The starting design is a nanobody directed at ArsD, an arsenical resistance operon repressor from Syntrophothermus.

Target: MADEKVLVEVFDGKAVAIGCGCSAPCGSDEGCGADISWKEATEKLACDLSRTYGEKVEVKYVDTREKGIKAYPMIQRLAEVGYPFPIISIGGKPRLAGAIDVEQIQSMLDEVLSA

Starting design: QVQLVESGGGLVQAGDSLRLSCAASGRTSSFVASGWFRQALGKEREFVAVINWRTGSTYYTDSVKGRFTISRDNAKNTVYLQMNSLKPEDTAVYYCARAEVYDFDRPGRPRLYTYWGQGTQVTVSS

The predicted pose of the binder on its target:
């Protein structure tokens, strides 16, 4: 049977410290500086995409610190040349680096699903 | 928090060259791409060129390939657009922009860019 789900993978490589004294949205954080959990952000992304695409899209969080980045040679290569995490793959192809931008991910998914 | 200042625009004749500069000041944080866009009178803003700030890779719209060159100077936090063999069709307001998110397939989409300069006019007469 053909599998019609599109896989969205969110690769994380290290915690990102974001200062509260700037424009970053701060929720509950330690003092002014806050680390954003890309795992939690990926869970929110999964909820958002489920509302829009239902069963057509699956979201997976991959912590390369735990699973070793060597298991993902393309992601490793991108990180080595300086692309910031998170790195987001859609259908197994890296598409986005630097943040989880739900609107941009949706635009990419609309293109993939319409093909 | 980031200010982008374009310079180098002006009035020139067809066949001339111009070099645009875009200096960034303020918090020069984690951007991954710098781009040039242009908007001619009565038209939509269009992509011209982008440079990946991390790798130096470049991408151009077809109409400027071979004539325009985007480059960067990391020490000056400045991006350049060298425009050669200018045509009247290149007349537009040129905007520089910065992105903190990189699209590996379509790096020239305007919505990727969160910081924009005020623009500099380039006018190419026949």
């Amino acid at each position: 049977m053909a599998d019609e789900k599109v896989l969205v993978e969110v690769f994380d490589g290290k915690a990102v410290a974001i200062g509260c004294g700037c424009s970053a949205p701060c929720g509950s954080d330690e003092g002014c500086g806050a680390d954003i959990s890309w795992k939690e952000a990926t869970e929110k992304l999964a909820c958002d995409l489920s509302r829009t695409y239902g069963e057509k899209v699956e979201v997976k969080y991959v912590d390369t610190r735990e699973k070793g980045i060597k298991a993902y040679p393309m992601i490793q290569r991108l990180a080595e040349v300086g692309y910031p995490f998170p790195i987001i793959s859609i259908g197994g192809k890296p598409r986005l680096a630097g943040a989880i931008d739900v609107e941009q991910i949706q635009s990419m998914l609309d293109e993939v699903l319409s093909a | 928090q980031v200010q982008l200042v374009e310079s180098g625009g002006g009035l020139v004749q067809a066949g001339d060259s111009l070099r645009l500069s875009c200096a960034a000041s303020g918090r020069t944080s984690s951007f991954v791409a710098s781009g040039w866009f242009r908007q001619a009178l009565g038209k939509e803003r269009e992509f011209v060129a982008v440079i990946n700030w991390r790798t130096g890779s470049t991408y151009y719209t077809d109409s400027v390939k071979g004539r325009f060159t985007i480059s960067r100077d990391n020490a000056k936090n400045t991006v350049y657009l060298q425009m050669n063999s200018l045509k009247p069709e290149d007349t537009a307001v040129y905007y520089c922009a910065r992105a903190e998110v990189y699209d590996f397939d379509r790096p020239g989409r305007p919505r990727l860019y969160t910081y924009w300069g005020q623009g500099t006019q380039v006018t190419v007469s026949s």

Residues are numbered sequentially along each chain, not by an antibody scheme. Every structure and effect here comes from computer prediction, with nothing measured in a lab.

The binder's CDR3 lies along a target strand, where Y102 and F104 form backbone hydrogen bonds with target A97 and R95. Binder F104 also nestles among target L78, Y83, P94 and L96. Nearby, binder D105 forms salt bridges with target K93 and R95, binder R106 with target E111, and binder R111 with target D101 and E103. CDR1 and CDR2 meet the target's G82–P84 loop.

All substitutions are in the binder. Each mutant is made from and compared with the running best, initially this design.

## Mutant 1

What do D105Y and L112F do in CDR3?

Result: Computed binding goes down. Y105 still rests against target R95 but loses the salt bridges to it and K93. F112 extends the contact with target Q104 to L96 and D101. The pose shifts, and binder R111 loses its hydrogen bond to Q104. Lost charge pairing is a plausible cause, though neither substitution is isolated.

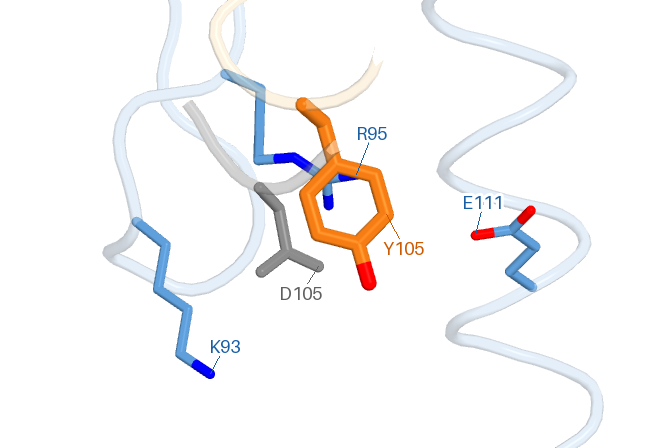
D105Y near target K93, R95 and E111, with the old side chain gray, the new one orange and target residues blue. The close-ups each come from a single predicted structure, whose polar contacts are dashed; some don't hold up in repeat predictions, and the text doesn't count them.

## Mutant 2

How do V32N in CDR1 and R106T in CDR3 fare together?

Result: Predicted binding is reduced. Binder V32 offered a nonpolar surface to target P84, and R106 paired with target E111. Either loss could matter, but the mutant has no reliable pose to inspect.

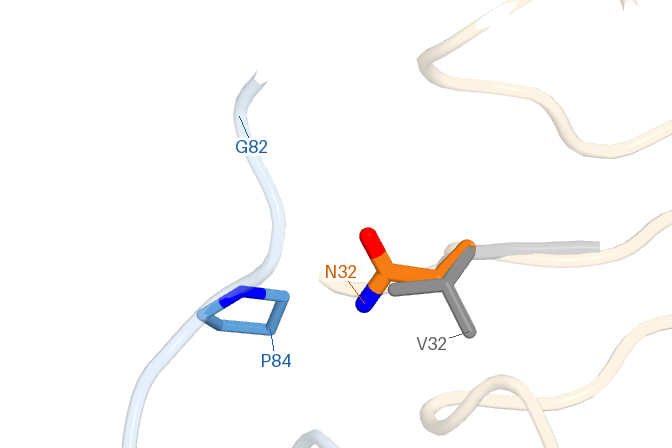
V32N, overlaid on the earlier pose, near target G82 and P84.

## Mutant 3

What follows from T55V in CDR2?

Result: Predicted binding is essentially unchanged. Replacing the hydroxyl with a methyl keeps contact with target Y83 and adds V81, without evident benefit.

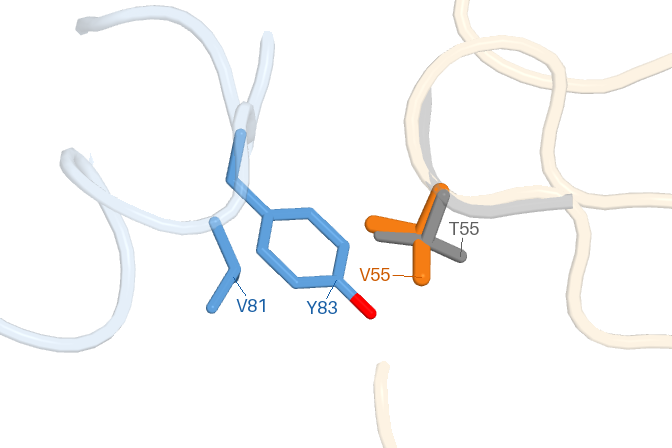
T55V near target V81 and Y83, with the old binder overlaid on the new pose.

## Mutant 4

What about N52F, also in CDR2?

Result: It is expected to hurt. A hydrogen bond to target Y83 gives way to ring packing, and the pose shifts. Binder R111 loses its salt bridges, binder D103 loses its hydrogen bond to target Q104, and binder R106 nears the like-charged target R95. The bulky ring may dislodge CDR3 indirectly.

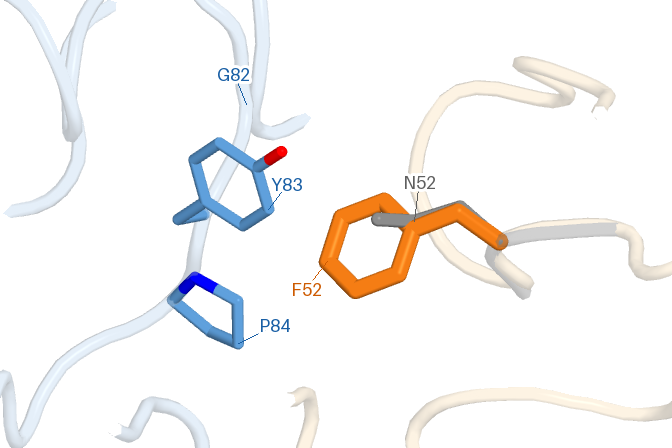
N52F near target G82, Y83 and P84, with the old binder overlaid on the new pose.

## Mutant 5

How does R54Q in CDR2 combine with Y102P in CDR3?

Result: The predicted loss is large, and the pose is uncertain. Binder R54 lay against target G82, while Y102 touched target Y83 and bonded to A97's backbone. Proline lacks a backbone NH and could disrupt that pairing, although R54Q may contribute.

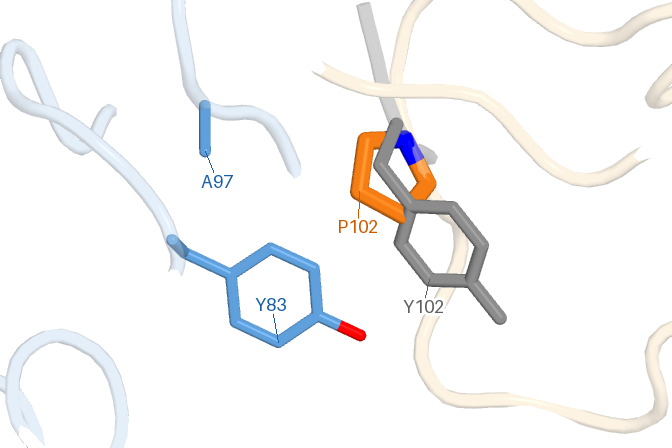
Y102P near target Y83 and A97.

## Mutant 6

What does lengthening a CDR3 acid with D103E do?

Result: Computed binding stays about level. The glutamate keeps contact with target M108 and trades a hydrogen bond to Q104 for a salt bridge with R95 and packing on L96. Binder R111 loses its bridge to target D101, so gains and losses may cancel.

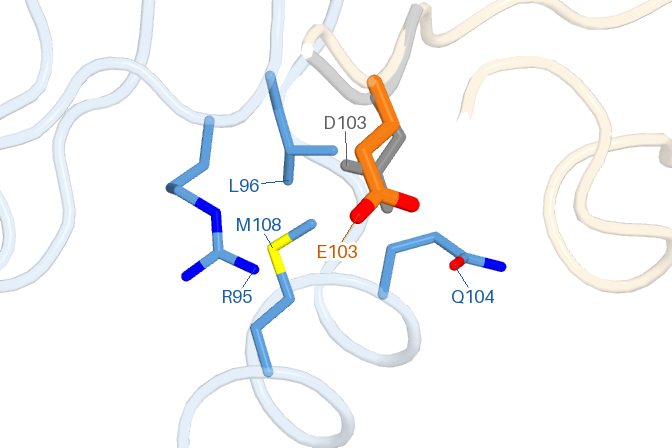
D103E near target R95, L96, Q104 and M108.

## Mutant 7

What is the effect of T55S?

Result: Predicted binding hardly moves. Threonine lay against target Y83, whereas the smaller serine only grazes it and V81. This packing seems to matter little here.

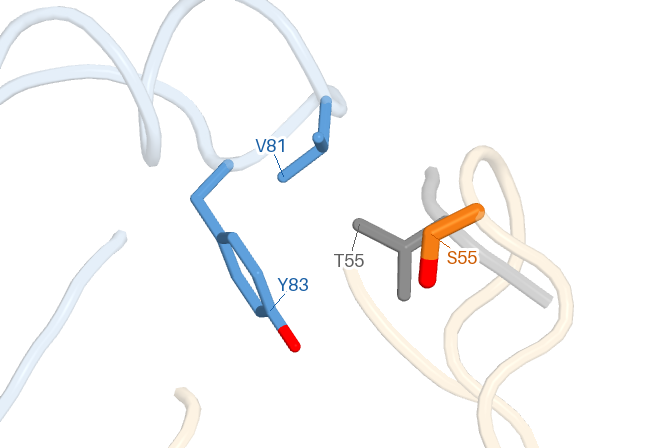
T55S near target V81 and Y83, with the old binder overlaid on the new pose.

## Mutant 8

How does R54N fare in CDR2?

Result: Computed binding goes up, making this the running best. Asparagine touches target G82 as arginine did, while the pose shifts and binder N52 loses its hydrogen bond to target Y83. A short, neutral side chain may fit this loop better, though the contacts show no clear cause.

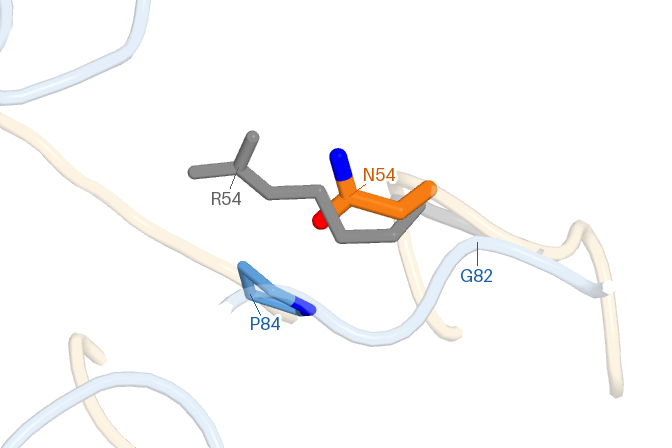
R54N near target G82 and P84, with the old binder overlaid on the new pose.

## Mutant 9

What happens with F31N in CDR1?

Result: The mutant is less likely to bind, by the model. Neither residue touches the target consistently, but neighboring V32 loses contact with target P84. The phenylalanine may help shape CDR1.

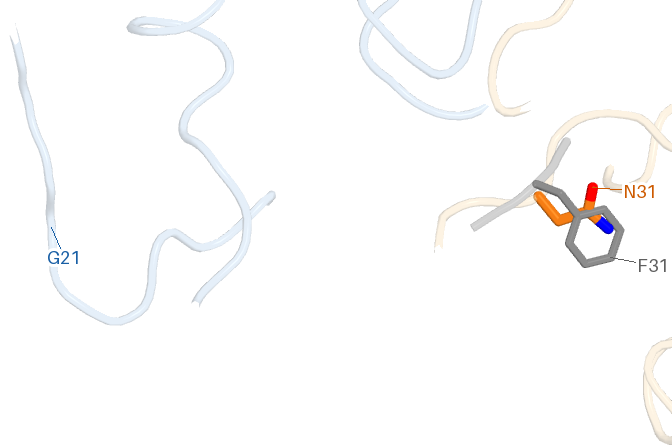
F31N with target G21.

## Mutant 10

What does R109L do in CDR3?

Result: Predicted binding is improved, and the substitution is kept. In the running best, arginine only brushes target Q104 and S107; leucine brushes just Q104. Binder D105 even loses its bridge to target K93, so the contacts leave the gain unexplained.

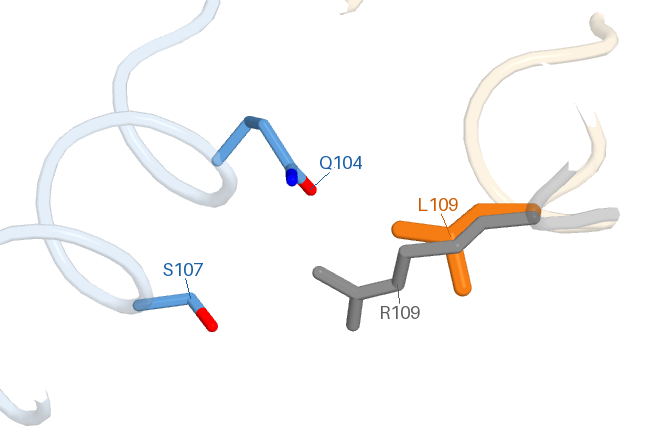
R109L near target Q104 and S107.

## Mutant 11

And L109H at the same position?

Result: Computed binding drops sharply. Histidine loses leucine's light touch on target Q104, and packing on target G82 passes from binder N54 to T55. These small changes hardly account for the drop.

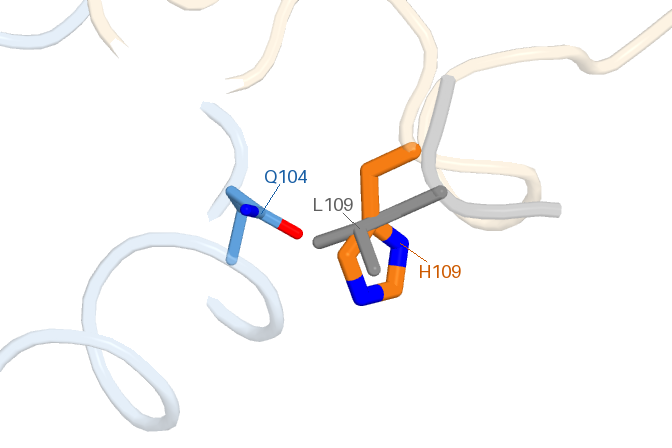
L109H with target Q104.

## Mutant 12

How do N54F in CDR2 and R111M in CDR3 perform?

Result: Together they are expected to hurt greatly. In the running best, binder N54 touches target I18 and hydrogen-bonds to G82's backbone; phenylalanine loses that bond and lies against I18 and P84. Methionine touches target Q104 and S107 but forfeits the bridges to D101 and E103 and the hydrogen bond to Q104. Both give up polar interactions, so either could be responsible.

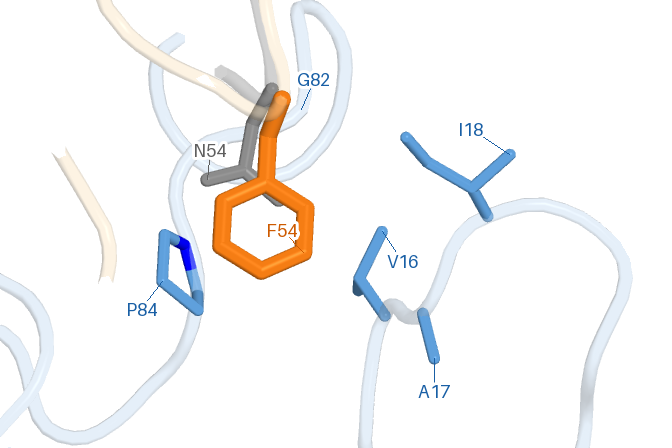
N54F near target V16, A17, I18, G82 and P84.

## Mutant 13

What comes of S30T in CDR1 with L112E in CDR3?

Result: Predicted binding is much reduced, with no dependable pose. Binder S30 had no consistent target contact, whereas L112 rested on target Q104. A glutamate near the acidic target D101 and E103 is the likelier cause, but is untested alone.

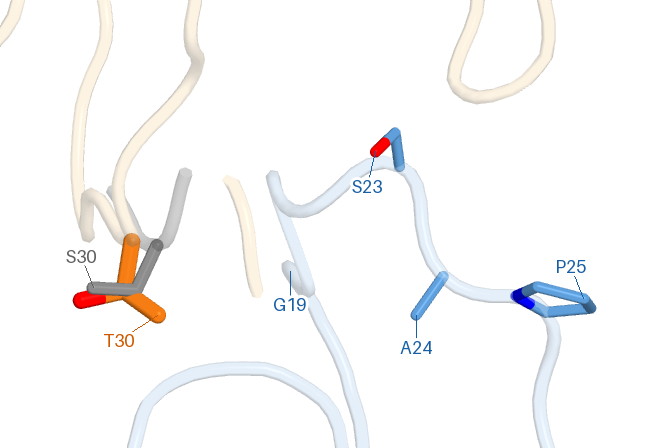
S30T with target G19, S23, A24 and P25.

## Mutant 14

What does L109S do?

Result: It brings a large predicted loss. Serine no longer reaches target Q104, and binder N54 stops packing on target G82. Since leucine outperforms arginine, histidine and serine, a nonpolar side chain may support CDR3's shape.

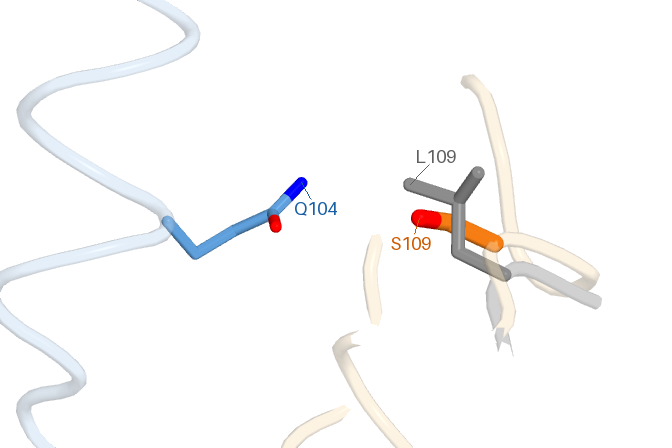
L109S with target Q104.

## Mutant 15

How does Y102L fare in CDR3?

Result: Computed binding goes down. Leucine keeps both the contact with target Y83 and the backbone bond to A97, while G82 packing passes from binder N54 to T55. An aromatic ring may simply fit against Y83 better.

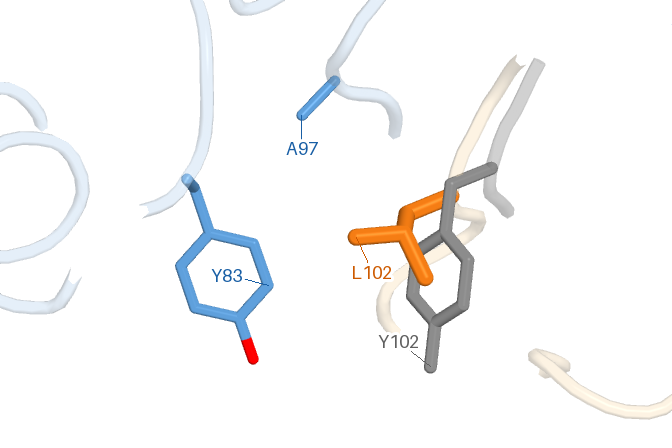
Y102L near target Y83 and A97.

## Mutant 16

What do T55V in CDR2 and E100P in CDR3 do together?

Result: The mutant is more likely to bind, by the model, and becomes the running best. Position 55 keeps contact with target Y83 and exchanges V81 for G82, on which binder N54 stops packing. Proline, like glutamate, only skims target A97–A99, and binder D105 regains its bridge to target K93. Proline may stiffen CDR3, but T55V was neutral only in an earlier background, so the credit cannot be assigned.

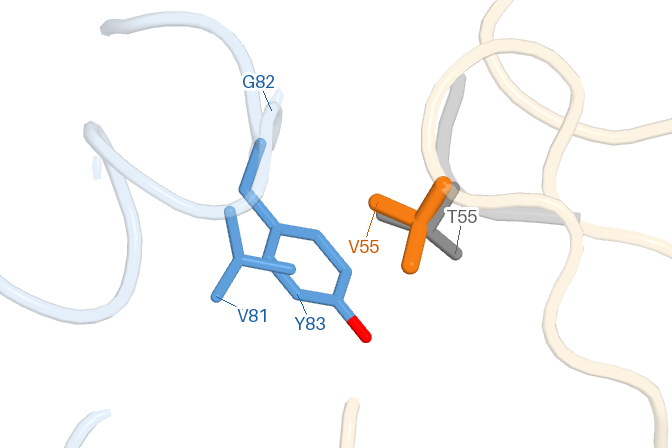
T55V near target V81, G82 and Y83.

## What the target wants

The overall best carries R54N, T55V, E100P and R109L. Its modelled interface is confident, and its predicted binding is far better than the start's.

Final design: QVQLVESGGGLVQAGDSLRLSCAASGRTSSFVASGWFRQALGKEREFVAVINWNVGSTYYTDSVKGRFTISRDNAKNTVYLQMNSLKPEDTAVYYCARAPVYDFDRPGLPRLYTYWGQGTQVTVSS

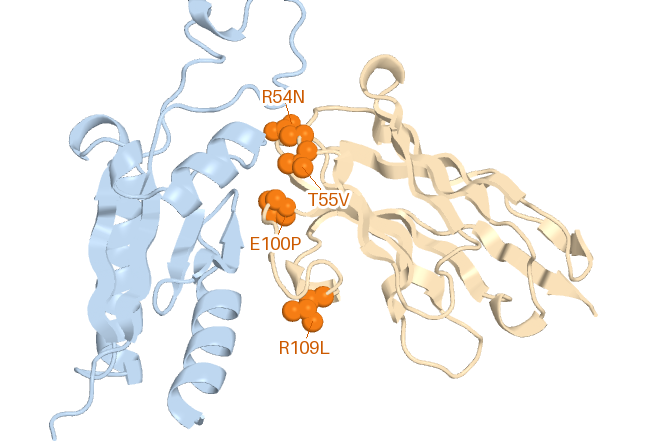
The final complex, with the target pale blue, the binder pale orange and side chains that differ from the start as orange spheres.

The predictions favor a CDR3 paired with the target's R95–A97 strand, with aromatic Y102 against target Y83 and F104, never varied, in the hydrophobic patch. They favor keeping complementary charges: binder D105 facing target K93 and R95, binder R106 facing target E111, and binder R111 facing target D101 and E103. That evidence comes from paired substitutions. Binder position 103 accepts either acid.

At the target's G82–P84 loop, the predictions favor nonpolar V32 with F31 beside it, asparagine at 54, and valine at 55, where other small residues appear tolerated. They also favor L109 and, alongside V55, P100, although both barely meet the target. They argue against a bulky ring at 52, the polar residues tried at 109 and, less certainly, proline at 102 or an acid at 112.